# Tuning a helical minibinder against a HlyD family secretion protein

The starting design was a 69-residue minibinder with three helices, modelled against a HlyD family secretion protein from Clostridium polyendosporum.

Target sequence: MLTPEKKVEPYSGTVDRSAQDILFQSAKVNISDLSARIRIDENRLDELIASTNQVKDFKSEIKDKKVNLYVNTKVLDIVPSQYKLILDAYPQQNNLILKLNEAYLGRVKLANKTVMSVLKQHESQYVTIDEDQSLITVKNPYVMVKNVDFEDDVLGIFAYIDKSKLPTSIQKQIDSLKNILVQ

Starting design: KLKKFVKAFKEFVKELKKSKEDSESQYLLIMLFRMAYKQIVEEDDDDDDDEDREEFEELFKAFKEFLKQ

Backbone model:
Amino acid sequence: MLTPEKKVEPYSGTVDRSAQDILFQSAKVNISDLSARIRIDENRLDELIASTNQVKDFKSEIKDKKVNLYVNTKVLDIVPSQYKLILDAYPQQNNLILKLNEAYLGRVKLANKTVMSVLKQHESQYVTIDEDQSLITVKNPYVMVKNVDFEDDVLGIFAYIDKSKLPTSIQKQIDSLKNILVQ
Amino acid sequence: KLKKFVKAFKEFVKELKKSKEDSESQYLLIMLFRMAYKQIVEEDDDDDDDEDREEFEELFKAFKEFLKQ
Repeated sequence: MLTPEKKVEPYSGTVDRSAQDILFQSAKVNISDLSARIRIDENRLDELIASTNQVKDFKSEIKDKKVNLYVNTKVLDIVPSQYKLILDAYPQQNNLILKLNEAYLGRVKLANKTVMSVLKQHESQYVTIDEDQSLITVKNPYVMVKNVDFEDDVLGIFAYIDKSKLPTSIQKQIDSLKNILVQ
Repeated sequence: KLKKFVKAFKEFVKELKKSKEDSESQYLLIMLFRMAYKQIVEEDDDDDDDEDREEFEELFKAFKEFLKQ
């Protein structure tokens, strides 16, 4: 049956900020050691997804140490239905990993590879897809993700800015900034 | 001191505009400056800094728009 057991109301907001701006608004950065603590609740996650302009009529959920994504659709342009994706989040090799555990269309379980093949079409320099392992790797050349946890339905990410990978001129400016803050 | 920080920021913006560094590293640096700015403003209860605060906010917005190019 294509009707989901649970109907989730889609996110209705409008976002014209970049994903980077949204993440910085969610972060507390310690300039002295270049560490960052990023806290992403359900509303912030909806804003991040909306900022891509690639997904419409969706809702995210952070629950039971999982990230769920609901996307409304119509089968054969007639039958209302809803995708549900159930994801784990953890760090690996300094990147954020989102692993697809299960996927549904209504009450029908989908093969993960079918979903991952669709996601593969949306790869970028920041997001890569491993179809065989059902992994979404989120990466940035200057950021080392060290810990990912869930507390009170908030996704927490702890990361460092990798100063050594920044251009030398940028490194000097960071050092100069640190000196101003100490004085 | 906010005034010294805003002076330093103006110099950094001038140097970044001359630089051929990638926009992502420049964006990261400018955001670090904004976070440092917030720290300075929170620690400084001095109420005579309104012009310096406005100057920083204008420079930050203008340069952030510049980086979108």

Helix 2 supplied most of the interface. Its L28, L29, L32, F33, M35, A36 and I40 covered a hydrophobic target surface that included F24, V29, I161, I170, I174, L177 and L181. Helix 1 lay against the target's Q173, L177 and I180, while the binder's E21, D22 and E24 made hydrogen bonds at one edge.

All structures and binding effects described here were computed, and however plausible, none was measured. Each variant was built on the incumbent, the best design so far, and compared with it.

## The hydrophobic face and its flanks

The first variant was A36V+K64Y. A36 had rested on the target's L177 and L181, and K64 had formed a salt bridge with its D21. Predicted affinity was lower than the incumbent's. V36 reached the same leucines, while Y64 only grazed D21, so crowding or the lost charge pair may have been responsible.

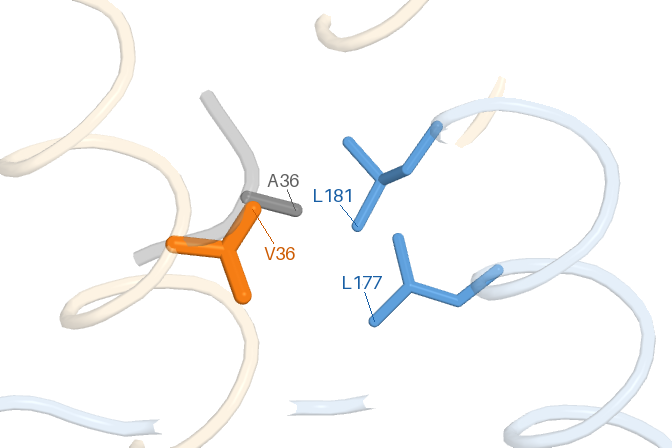
A36V beside target L177 and L181, with the old side chain gray, the new one orange and target residues blue. Here and below, any dashes link polar atoms that lie close in one sampled model; the text counts only contacts that most of the models share.

In A8I+Y27T+L28W, A8 had only brushed target I180. Y27 had packed against the target's Q20 and F24 and hydrogen-bonded to D21, and L28 had met its F24, I161 and L166. With these changes, the binder likely ranked below the incumbent. I8 gained the target's S176 and I180, but T27 scarcely reached Q20, W28 settled on V143 and I161, and the pose shifted. Removing one ring and inserting another next door probably unseated helix 2.

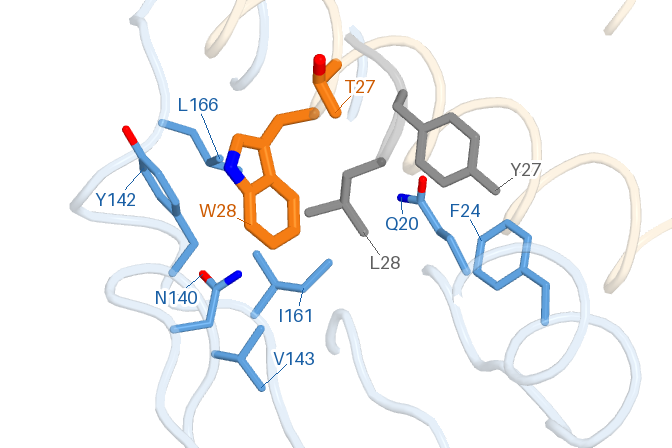
L28W and Y27T with target Q20, F24, Y142, V143 and I161.

F5R+E21Q replaced F5, which lay on the target's L177 and I180, and E21, which touched its P167 and hydrogen-bonded to S169. Binding was predicted to worsen greatly, and no reliable pose emerged. A charged arginine would suit that hydrophobic patch poorly, though the two changes were not tested separately.

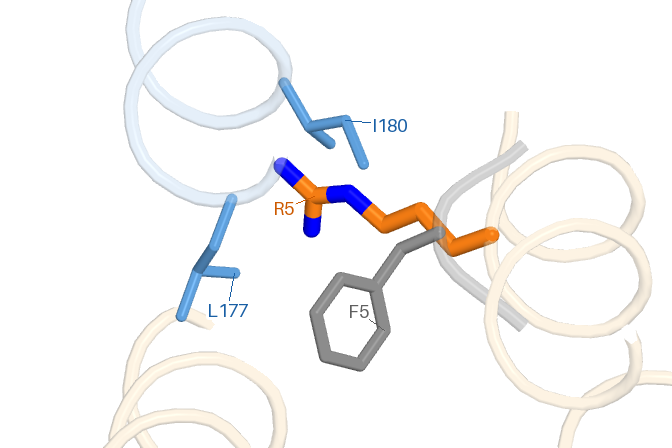
F5R near target L177 and I180, with the variant laid onto the earlier design's pose.

K1G+M35D altered K1, which had no stable contact, and M35, which lay against the target's F24 and V29. The pair made the modelled binder bind better, and it became the incumbent. G1 hardly touched the target, but D35 hydrogen-bonded to the backbone of target V29. A short carboxylate can accept a bond from an exposed strand amide, which may explain the gain. Neighbouring contacts also rearranged, with binder S23 now bonding to target Q20.

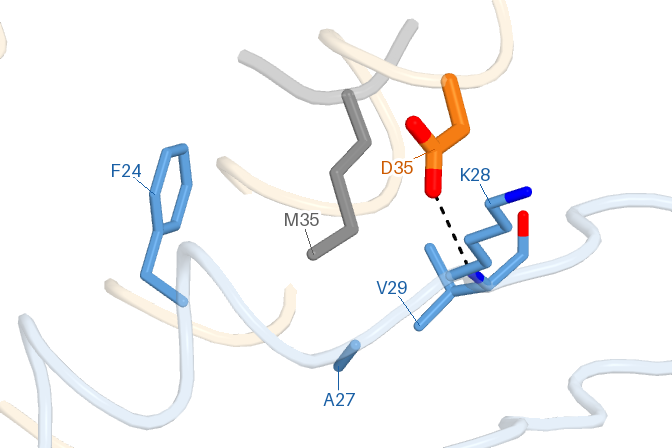
M35D with target F24, A27, K28 and V29.

## The start of helix 2 and the surface around target F24

In E24N+L28M+F60H, E24 had touched the target's Q20 and Y142 and hydrogen-bonded to N140. L28 had packed against its Y142, V143 and I161, and F60 against its F24. The variant's predicted affinity was far lower, with no trustworthy pose. Disturbing a polar contact and two hydrophobic ones together may have been too much.

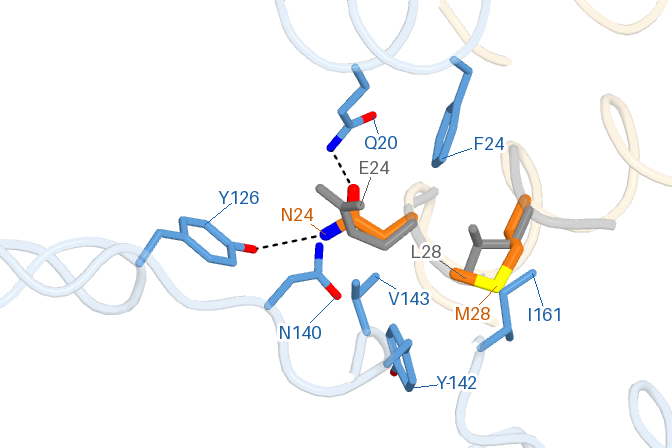
E24N and L28M with target Q20, N140, Y142, V143 and I161.

F5L+E24R+L28A changed the same E24 and L28, along with F5, which rested on target L177. The binder likely ranked far below the incumbent and again could not be placed with confidence. Shrinking two hydrophobic side chains and reversing a charge were all plausible costs.

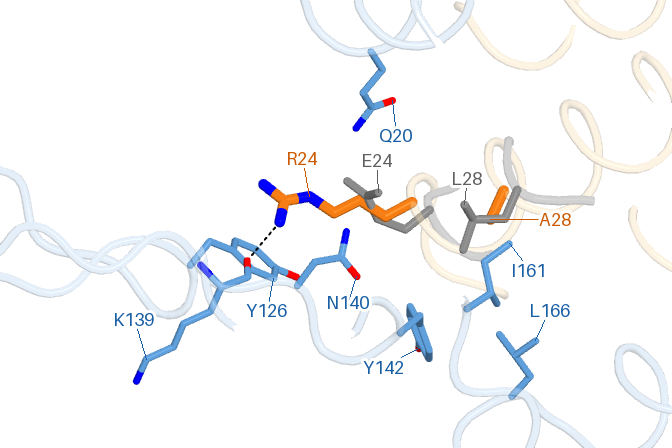
E24R and L28A with target Q20, K139, N140, Y142 and I161.

Y27W+K64M replaced two residues that both leaned on target F24, with Y27 also touching Q20. Binding was predicted to improve, and both changes were carried forward. W27 and M64 kept the same partners. The contacts alone did not explain the gain, though a broader ring and an uncharged chain may have covered the target's phenylalanine better.

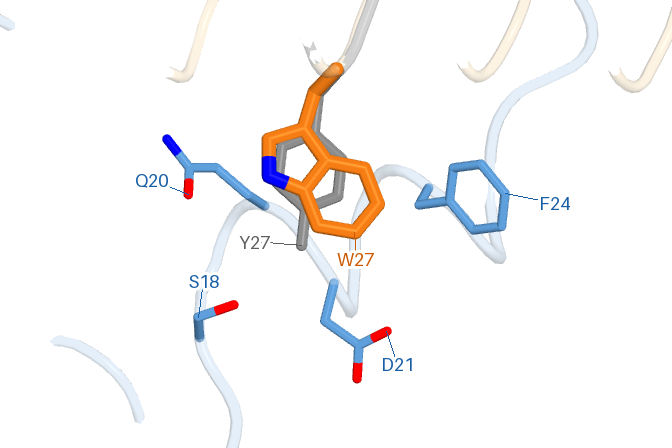
Y27W with target S18, Q20, D21 and F24.

## The target strand at V29 and nearby contacts

E21W+D35W removed the carboxylates that bonded to target S169 and to the backbone of target V29. These changes made the modelled binding worse. W21 still bonded to S169, and W35 spread over the target's F24, A27, K28 and V29 but lost the backbone bond. Binder S23 and E24 lost hydrogen bonds too. Extra surface apparently did not repay those polar contacts.

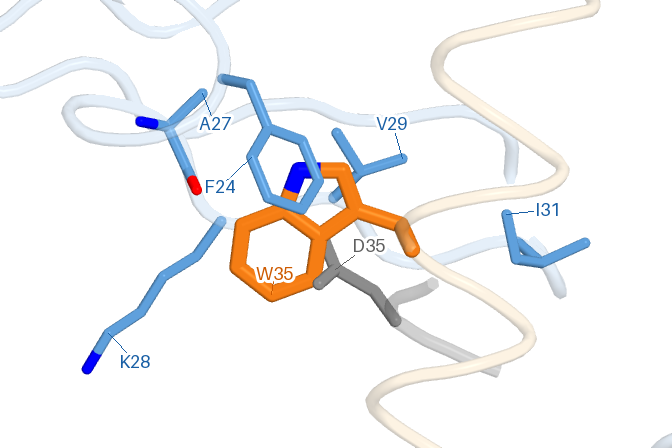
D35W with target F24, A27, K28, V29 and I31.

Variant E21G+D35E, at the same two positions, had lower predicted affinity than the incumbent. G21 made no lasting contact, and E35 touched the target's V29 and I31 without the backbone bond. This suggested that position 35 needed aspartate's shorter reach as well as its charge, although both comparisons also changed E21.

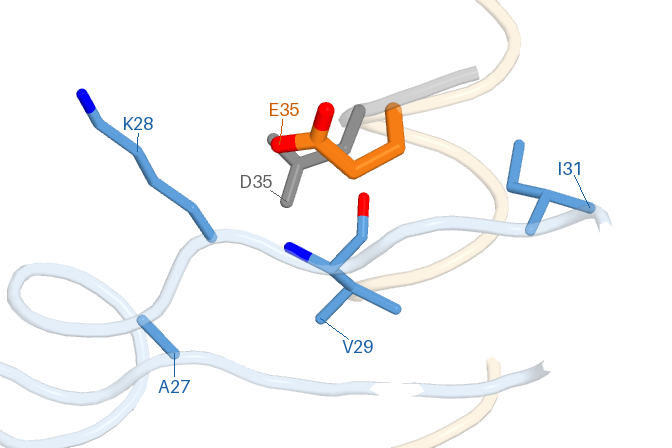
D35E with target A27, K28, V29 and I31.

In E11R+M31A+M64Y, E11 had lacked a steady partner, M31 had touched the target's F24 and V29, and M64 had touched F24. The binder likely ranked above the incumbent and replaced it. R11 hydrogen-bonded to target S176, and the smaller A31 kept both partners. Y64 lay on the target's D21 and F24 and bonded to D21 and Q25. The new bonds may have helped, but no change was isolated. Tyrosine at 64 had barely engaged in the first variant, so its fit probably depended on its surroundings.

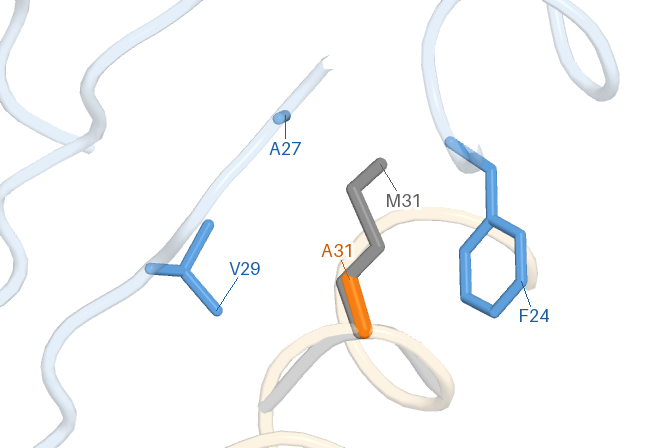
M31A with target F24, A27 and V29.

## The two ends of helix 2 and its middle

In E24P+E54K+F63V, only E24 had held steady contacts, bonding to the target's Q20 and N140 and packing against Y126 and Y142. Binding was predicted to hold, and the incumbent stayed. P24 touched Q20 and Y142 without hydrogen bonds, while K54 and V63 remained off the interface. Proline often fits a helix's first turn, and the glutamate's bonds seemed dispensable here.

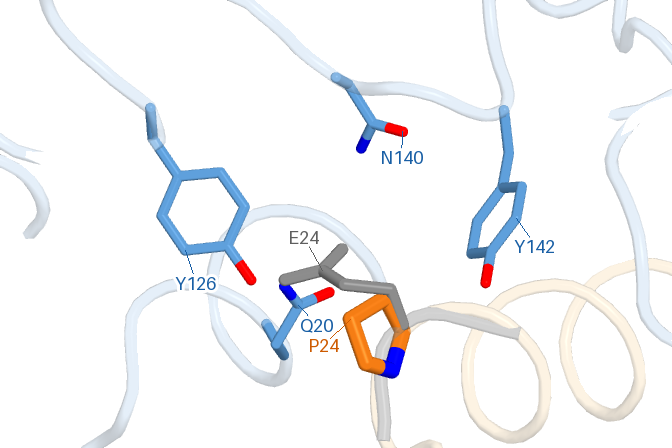
E24P with target Q20, Y126, N140 and Y142.

Q39K+D47E changed two residues without stable target contacts. It made the binder's predicted binding worse. Neither replacement found a partner, and binder A36 lost touch with target L181, but the contacts offered no clear cause.

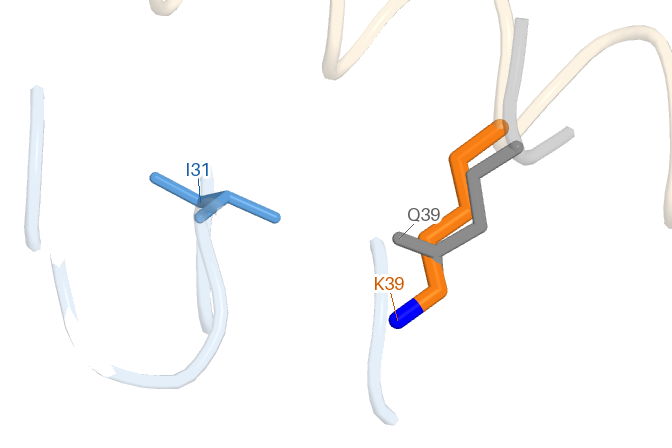
Q39K near target I31.

S23L+E24P+K38E changed E24 again, along with S23, which bonded to target Q20, and K38, which had no regular partner. Predicted affinity was far lower. L23 and P24 both lay on target Y142, and E38 stayed free. Binder D22 lost its hold on Y142, and S25 lost target P167. Serine often caps a helix, so replacing it beside a proline may have distorted this corner.

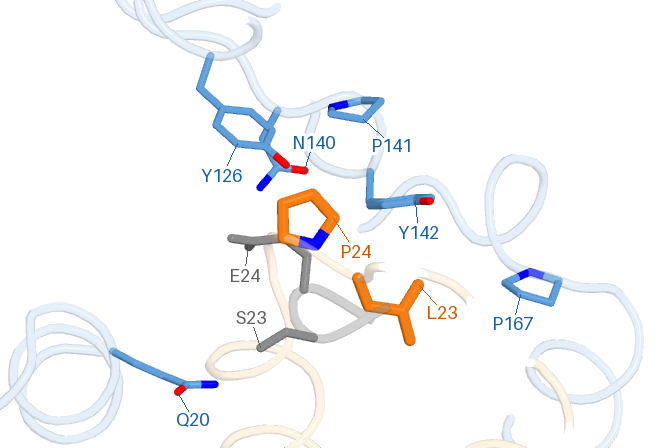
E24P and S23L with target Q20, Y126, N140, Y142 and P167.

E24P+I40L paired the same proline with a change to I40, which rested on target L181. The binder likely ranked far below the incumbent. L40 kept that contact, but P24 only skimmed the target's N140 and Y142, and binder S23, S25 and L29 each lost a contact. Since proline had been tolerated earlier, leucine's different shape, or the combination, may have displaced the helix.

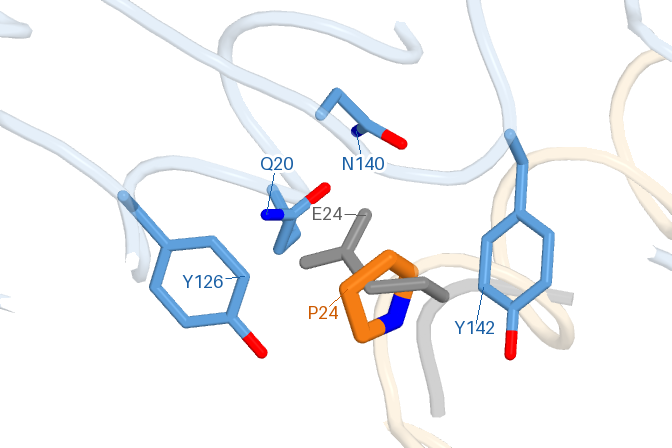
E24P shown with target Q20, Y126, N140 and Y142.

E15I+S23L+E24P removed the same hydrogen-bonding side chains at 23 and 24, and replaced E15, which just reached target Q173. Binding was predicted to worsen. I15 packed against Q173 and P24 against the target's Y126 and Y142, but L23 hardly met Q20. Binder S25 again lost target P167, consistent with a disturbed helix start.

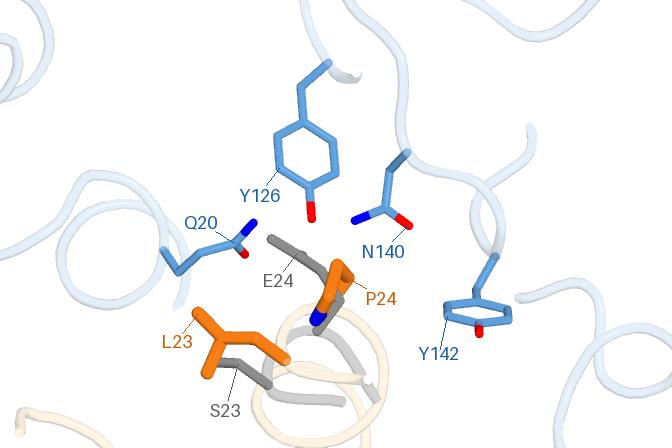
E24P and S23L beside target Q20, Y126, N140 and Y142.

L28I+Q39K changed L28, which sat on target I161, and the unengaged Q39. It left modelled binding about the same, and the incumbent was retained. I28 touched the target's I161 and Y142, while K39 grazed its S32. A similarly sized aliphatic side chain apparently served equally well at 28.

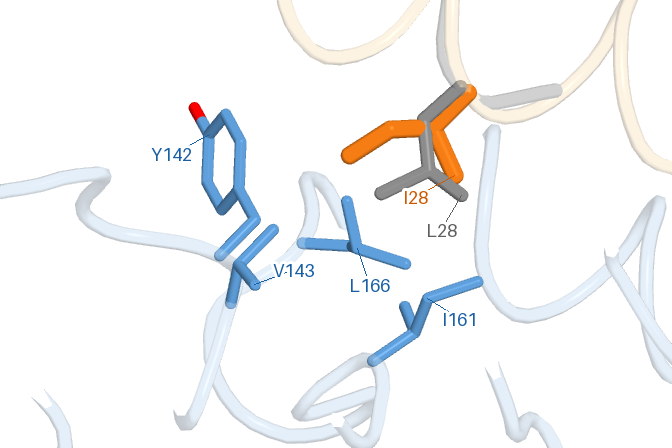
L28I with target Y142, V143, I161 and L166.

## What the target wants

The best design was K1G+E11R+Y27W+M31A+M35D+K64Y relative to the start. It was predicted to bind far better, with a confidently modelled interface.

Final design: GLKKFVKAFKRFVKELKKSKEDSESQWLLIALFRDAYKQIVEEDDDDDDDEDREEFEELFKAFYEFLKQ

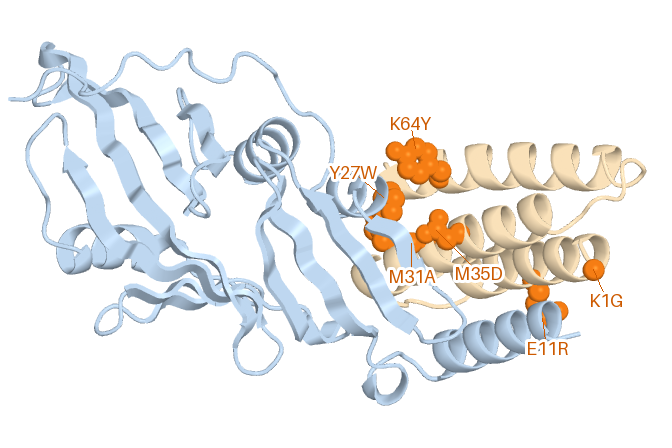
The final complex, with the target pale blue, the binder pale orange and side chains that differ from the start as orange spheres.

The predictions favored a hydrophobic core, with leucine or isoleucine at binder position 28 and with F5, L29, L32, F33, A36 and I40 retained. Around target F24, they favored the aromatic binder residues W27, F60 and Y64, with a small A31. At the edges, they favored binder D35 for the target's V29 backbone, R11 for its S176, E21 for its S169 and S23 for its Q20.

Changes to avoid, on these predictions, included longer side chains at 35, leucine at 23, a charge at 5, a small residue at 27 and large size changes at 28. Proline at 24 was tolerated in only one combination. Because every variant carried several changes, these preferences remained inferences about residues acting together.